Interviewer: This site mixes exposed backbone, greasy side chains and a cluster of acids, largely on loops. How does a small protein satisfy all three?

Designer: That is the problem for this 68-residue minibinder against the methyltransferase FkbM domain-containing protein of Organic Lake phycodnavirus 2. All structures and binding changes here are computed, with none confirmed by measurement.

Interviewer: The target is: MNEQSYSLNDNKQEPIDKKLDKIFGKSNGVYIELGANNGLLQSNTAFFDFYRNWSGILIEPDINAYNLCKINRPKNIVLNYCCVSNDYVNETIKGDFTNSNLMASVNGERLNSQDLVEVESITLDKVFETYLQNKKVDLISIDTEGYEYNVLLGLNLNKNRPKYFLIEIYDKDYEKILNYLINNNYCLHSNFSNYNKNDNIHWDGTHNDFLFYDNLT

The starting binder is: RRRRVYLVRVFFEDGSERFGYLDVDLDTGQPQIFLFALNDPDPSRVVESFNSAEVADLDYEILRELSL

This is the structural model for those sequences.
């Protein structure tokens, strides 16, 4: 069986997406991936799209990566937004969505910018309302370069509850995100990447991927 | 995540060559290789991937760095 991984690996060189597959044990699921890039590079959802008949929503603020994501993931709804909290008042937000984030499928044609990029804002609540009416979401994967807590504050967990969250959490945000999810009846499954300096000498020491599951279901 | 992306040519034991991306995650040091559908250095739909353990065993040539 030629089932390829698209994600990064954990501290023991096990691909994150294949680890998720062992836990989920299902086909035909629904995902949302924030920070989808071109839909392939470091994707936590591409494996499920291609090999498990999952479908979903891919959200990427960088316009060039977004356009490639549409080409690479044609079965998915692909959105060019940055996800924000429910109390964010502006229609757009500025960020460094392209800083250090190369366009793998673009042959050097993207505009080089030192400054922040402005992109339309949306909440996850609005994404659920607009595209997911009454669908159960199995996974939300969040990798938004330190904006993860704000993303969560755009999702009303009394109404719109994924079965799982996979969240890249920086150490400085860990307690805040953990407490928020526990107070909304999610349980920490594990530090899913579990990086450490002994096993992962190139790891920058600032973050891990954490898996949470819905304790109400 | 911080990363660098390169255009690569990958050499296989049957003598075939494929083109693709080498993506290096600078935060963890993990490389991945993604192969294009067409056997052409111009990018096309990605159809195969190799994670960091698999990349270590591949024979490939970096053609150029892709930039932001």
């Amino acid at each position: 069986m030629n089932e390829q991984s698209y994600s990064l690996n954990d501290n023991k060189q096990e691909p994150i997406d294949k680890k998720l597959d062992k836990i989920f044990g299902k086909s035909n699921g629904v995902y949302i991936e924030l920070g989808a890039n071109n839909g392939l590079l470091q994707s936590n959802t591409a494996f499920f799209d291609f090999y498990r008949n999952w479908s979903g929503i891919l959200i990427e603020p960088d316009i060039n990566a977004y356009n490639l994501c549409k080409i690479n993931r044609p079965k998915n709804i692909v959105l060019n937004y940055c996800c924000v909290s429910n109390d964010y008042v502006n229609e757009t937000i500025k960020g460094d969505f392209t800083n250090s984030n190369l366009m793998a499928s673009v042959n050097g044609e993207r505009l080089n910018s030192q400054d922040l990029v402005e992109v339309e804002s949306i909440t996850l609540d609005k994404v659920f309302e607009t595209y997911l009416q009454n669908k159960k979401v199995d996974l939300i994967s969040i990798d938004t370069e330190g904006y993860e807590y704000n993303v969560l504050l755009g999702l009303n967990l009394n109404k719109n509850r994924p079965k799982y969250f996979l969240i890249e959490i920086y150490d400085k945000d860990y307690e805040k995100i953990l407490n928020y999810l526990i107070n909304n009846n999610y349980c920490l499954h594990s530090n899913f990447s579990n990086y450490n300096k002994n096993d992962n000498i190139h790891w920058d020491g600032t973050h891990n991927d954490f898996l949470f599951y819905d304790n109400l279901t | 995540r911080r990363r660098r992306v390169y255009l690569v040519r990958v050499f296989f034991e049957d003598g075939s060559e494929r083109f693709g991306y080498l993506d290096v995650d600078l935060d963890t040091g993990q490389p991945q290789i993604f192969l294009f559908a067409l056997n052409d250095p111009d990018p096309s739909r990605v159809v195969e991937s190799f994670n960091s353990a698999e990349v270590a065993d591949l024979d490939y040539e970096i053609l150029r760095e892709l930039s932001l």

First comes Q32E+F34L, in the binder's third strand. Is predicted binding stronger or weaker?

Designer: Q32 hydrogen-bonds to the backbone of target Y6 and S7, and F34 rests against target Y6, L40 and L41. Predicted binding is much weaker, with no reliable placement. Losing an amide donor, an aromatic ring or both could explain it.

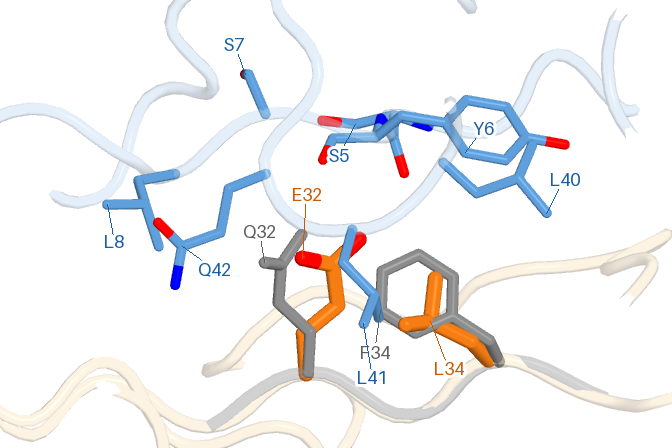
Q32E+F34L overlaid on the earlier pose near target Y6, S7, L40 and L41, with old side chains gray, new ones orange and target residues blue. The close-ups each come from a single predicted structure, whose polar contacts are dashed; the text goes by what most predictions agree on, which may be fewer bonds.

Interviewer: Up, down or flat: how does T28Y affect predicted binding?

Designer: T28, in a loop, lies against target Y195. The prediction goes sharply down, and the binder finds no convincing position. Tyrosine may be too large here.

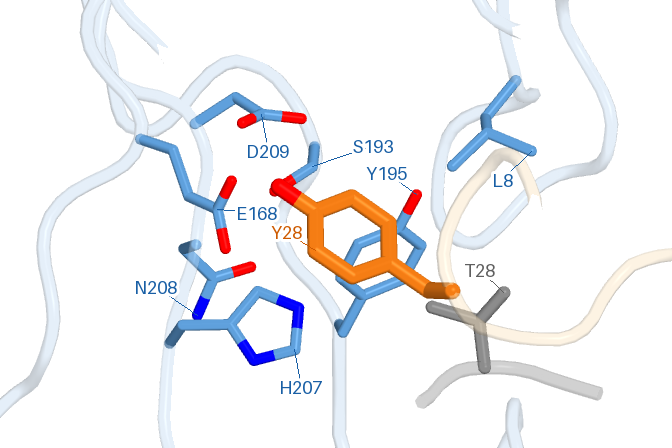
T28Y overlaid on the earlier pose near target Y195 and H207.

Interviewer: Is the T28V+Q32N variant predicted to be the better binder?

Designer: It alters that Y195 contact and Q32's bonds to the target backbone. No, it is predicted far worse, without a dependable pose. Valine lacks threonine's hydroxyl and asparagine has less reach than glutamine, and either might matter.

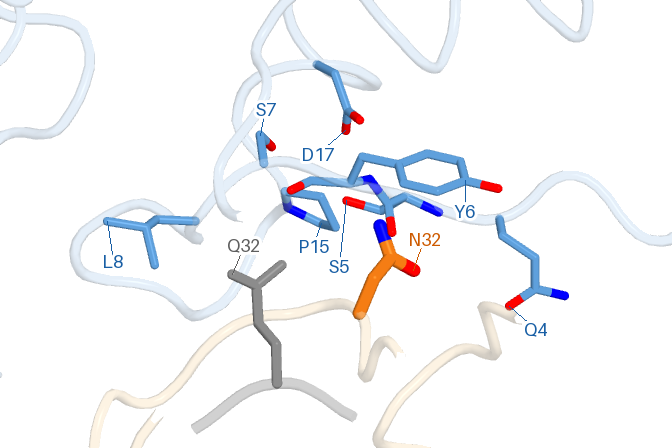
Q32N overlaid on the earlier pose near target Y6 and S7.

Interviewer: What happens to predicted affinity with F34Y+E48Q?

Designer: F34 sits on the target's hydrophobic patch, while E48, in strand four, grazes target Q4. Predicted affinity rises, and both carry forward. Y34 keeps ring contacts and hydrogen-bonds to the backbone of target Y6 and Q42, while Q48 settles against Q4. The added hydroxyl plausibly helps, though neither substitution appears alone.

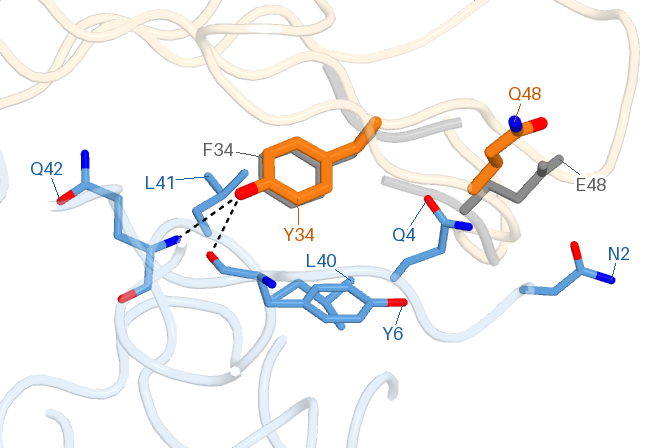
F34Y+E48Q beside target Q4, Y6, L41 and Q42.

Interviewer: Stronger or weaker with S67N?

Designer: S67, in the binder's tail, has no lasting target contact. Binding is predicted to be much weaker, with no trustworthy pose. The contacts don't explain it.

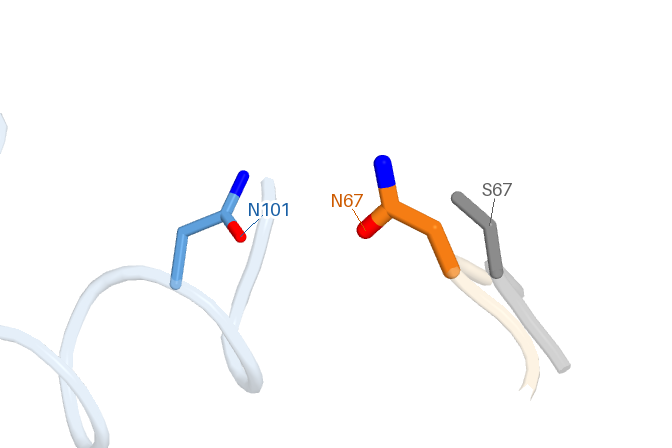
S67N near target N101.

Interviewer: Up, down or flat for Q32E+N51D?

Designer: Q32 bonds to the target backbone, and loop residue N51 brushes target N9 and P15. Predicted binding goes far down, and placement is uncertain. Both amides become acids, which cannot ordinarily donate hydrogen bonds to backbone carbonyls, a possible cause.

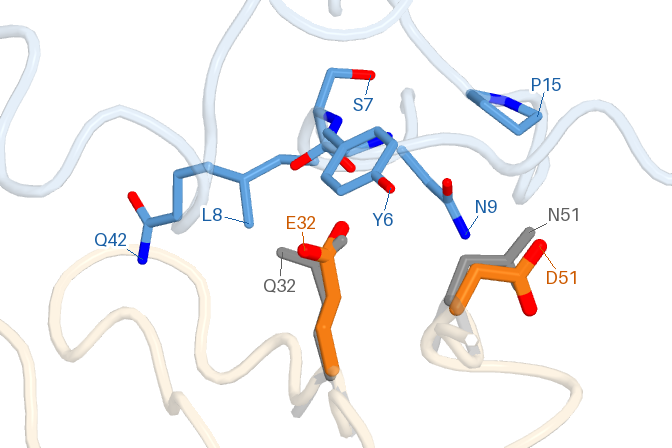
Q32E+N51D overlaid on the earlier pose near target Y6, S7, N9 and P15.

Interviewer: Is D23V+D25E expected to bind better?

Designer: Both second-strand aspartates hydrogen-bond to target Q42, with D23 also meeting target L41 and D25 target L8. No, it is predicted far worse and has no settled pose. Removing one carboxylate and extending the other probably disrupts the grip on Q42.

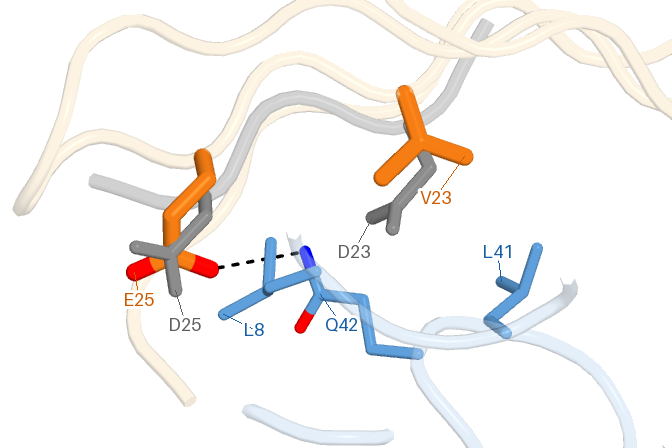
D23V+D25E near target L8, L41 and Q42.

Interviewer: How does predicted affinity change with D27Y?

Designer: Loop residue D27 pairs backbones with target D204 and touches target H207, its charge close to target E145, E168 and D204. Predicted affinity rises, making this the best design so far. Y27 keeps the pairing and the H207 contact, and hydrogen-bonds to E145. Binder R2 moves its salt bridging from D204 to target D143 and E168. Relief of charge repulsion likely contributes.

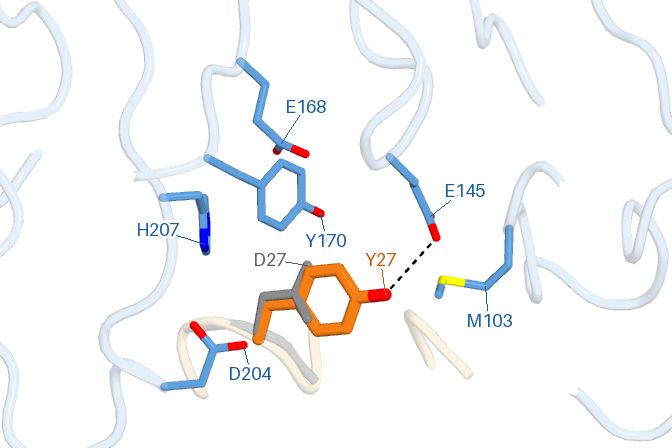
D27Y among target E145, E168, D204 and H207.

Interviewer: Stronger or weaker with R1Q+Q30Y?

Designer: At the binder's tip, R1 now just skims target N99 and N101. Q30, in strand three, touches target L8 and hydrogen-bonds to target Y195 and the N9 backbone. Predicted binding is much weaker, with no credible placement. A ring may not fit Q30's bridging role, but the lost positive charge could also count.

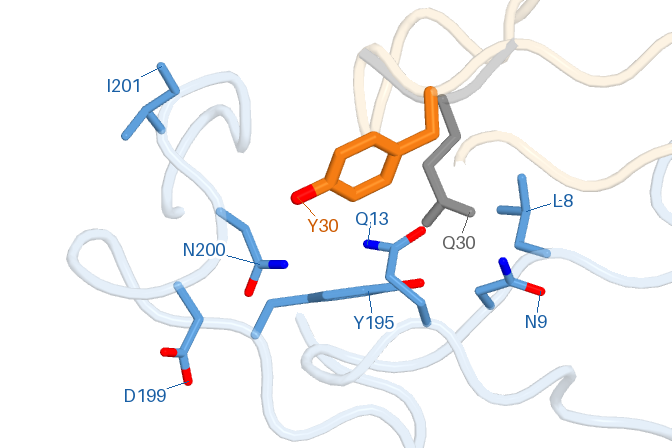
Q30Y overlaid on the earlier pose near target L8, N9 and Y195.

Interviewer: Up, down or flat for S49V+S67N?

Designer: S49, in strand four, hydrogen-bonds to target Q4 and S5, while S67 grazes target N99. Predicted binding goes up, and both stay. V49 keeps the backbone bond to Q4, gives up the S5 bond and nestles against target Q4 and Y6, while N67 makes no steady contact. Valine suits strands and adds nonpolar surface, a plausible benefit. S67N fared badly alone earlier, so its effect seems to depend on context.

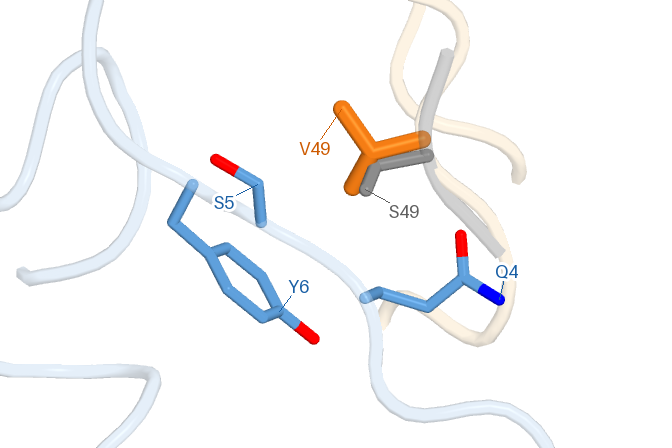
S49V beside target Q4, S5 and Y6.

Interviewer: Is Y27L+Q32F predicted to bind better?

Designer: Y27 hydrogen-bonds to target E145, and Q32 to the target's S7 backbone. No, it is predicted far worse. Both bonds vanish, although L27 keeps its backbone pairing and F32 meets target S7, L8 and Q42. The binder shifts, and its R3 and D23 lose their bonds to Q42. Greasy contact apparently cannot replace that polar network.

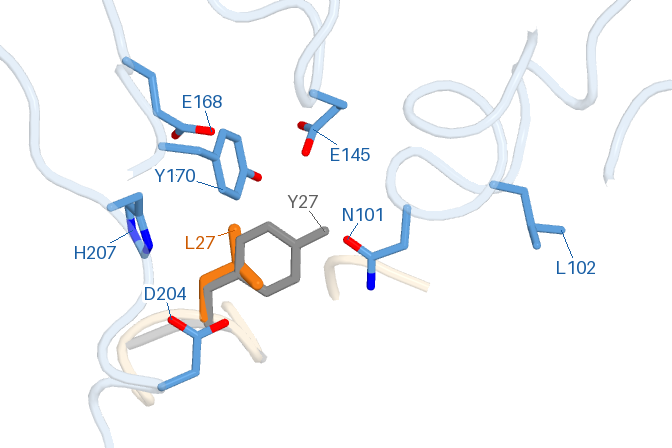
Y27L near target E145, D204 and H207.

Interviewer: What does D23H+D25R do to predicted affinity?

Designer: These are the aspartates holding target Q42. Predicted affinity falls steeply, leaving no reliable pose. Larger side chains probably cannot reproduce those short-reach hydrogen bonds.

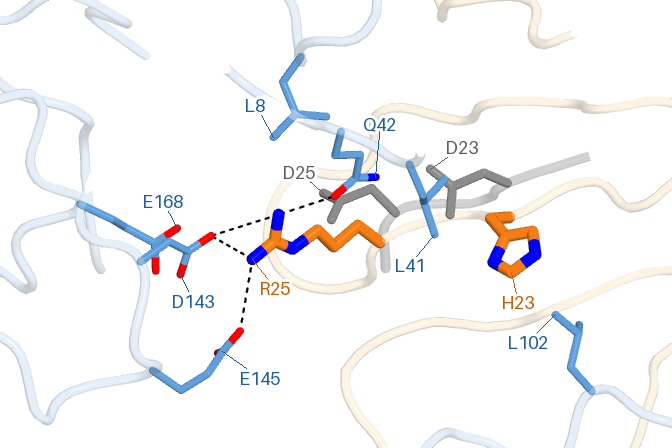
D23H+D25R near target L8, L41 and Q42.

Interviewer: Stronger or weaker with T28E+V47T?

Designer: T28 contacts target Y195, and V47, in strand four, hardly reaches target Q4. Predicted binding is much weaker, and the pose is unresolved. Every replacement of T28 has fared badly, suggesting a need for both small size and a hydroxyl, though only tyrosine appears alone.

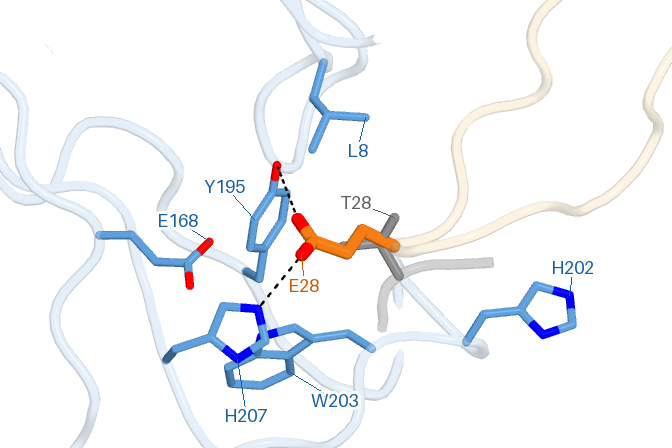
T28E near target E168, Y195 and H207.

Interviewer: Up, down or flat for N51Q?

Designer: N51 makes only glancing contact with target N9. Predicted binding goes up, giving a new best design so far. Q51 hydrogen-bonds to the backbone of target S5, and binder Q32 regains its bond to target Y6. The extra methylene seems to bring the amide within reach.

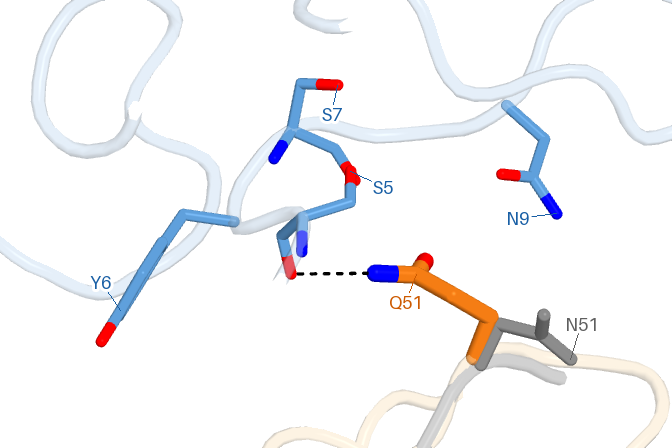
N51Q beside target S5, Y6, S7 and N9.

Interviewer: Is R3T expected to be the better binder?

Designer: R3, in strand one, lies along target N37 and hydrogen-bonds to target Q42 and S100. No, it is predicted worse. T3 scarcely meets Q42, and the binder's last residue loses contacts with a target helix. Threonine is probably too short to span the gap.

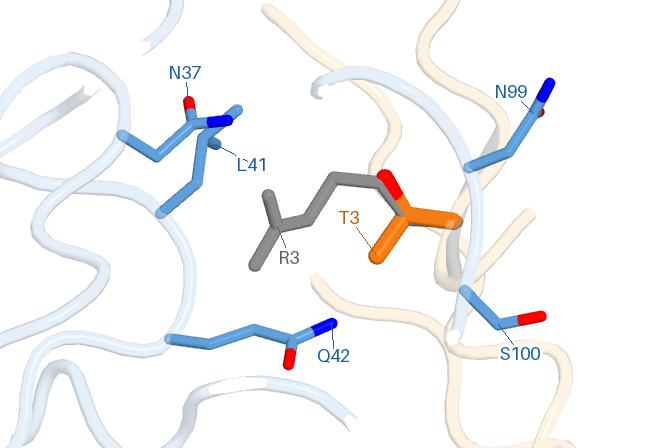
R3T near target N37, Q42 and S100.

Interviewer: And predicted affinity with Y27D?

Designer: Y27 bonds to target E145 and rests against target D204 and H207. Predicted affinity falls. The backbone pairing survives, but D27 again faces three acids, and binder R2 trades target D143 and E168 for D204. This reversal supports the repulsion reading.

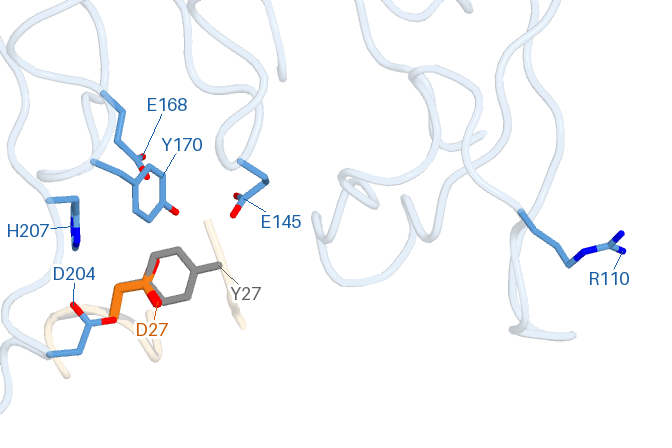
Y27D among target E145, E168, D204 and H207.

Interviewer: Stronger or weaker with D25S+D59E?

Designer: D25 touches target L8 and bonds to target Q42, while D59, in strand five, has no stable target contact. Predicted binding is weaker. S25 retains only L8, E59 stays unengaged, and the binder's first two arginines rearrange. Losing the Q42 bond is the likelier cause, though it isn't isolated.

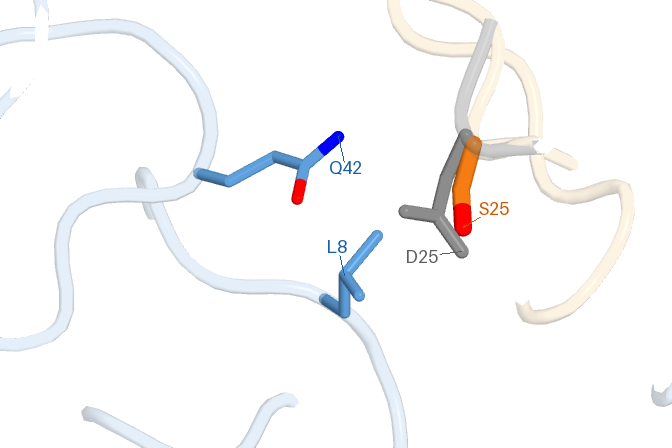
D25S near target L8 and Q42.

Interviewer: Which design comes out best overall?

Designer: The one carrying D27Y+F34Y+E48Q+S49V+N51Q+S67N, predicted to bind far better than the start, with a confidently modelled interface.

Its sequence is: RRRRVYLVRVFFEDGSERFGYLDVDLYTGQPQIYLFALNDPDPSRVVQVFQSAEVADLDYEILRELNL

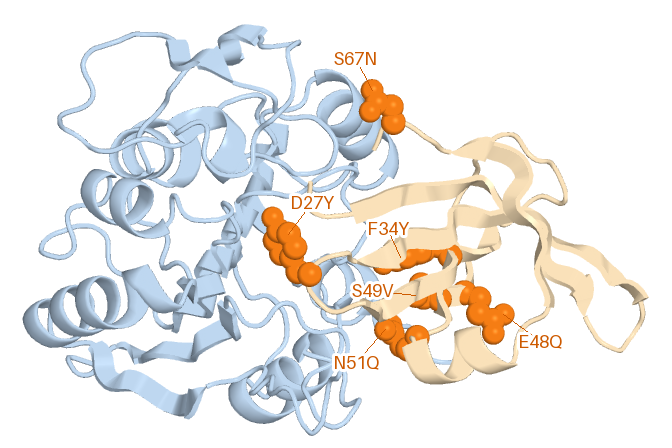
The final complex, with the target pale blue, the binder pale orange and side chains that differ from the start as orange spheres.

Interviewer: What does this target want from a binder?

Designer: The predictions favor glutamines at binder positions 30, 32 and 51, bonding to the exposed backbone between target S5 and N9. They favor tyrosine at 34 and valine at 49 around target Y6, and aspartates at 23 and 25 with arginine at 3 around target Q42. By the target's acidic cluster, they favor arginine at 2 and tyrosine at 27, with threonine at 28 against target Y195. Several of these preferences rest on paired substitutions, so they are tentative. The predictions argue against an acid at 27, replacing T28, shortening R3, and trading well-placed hydrogen bonds for bulk.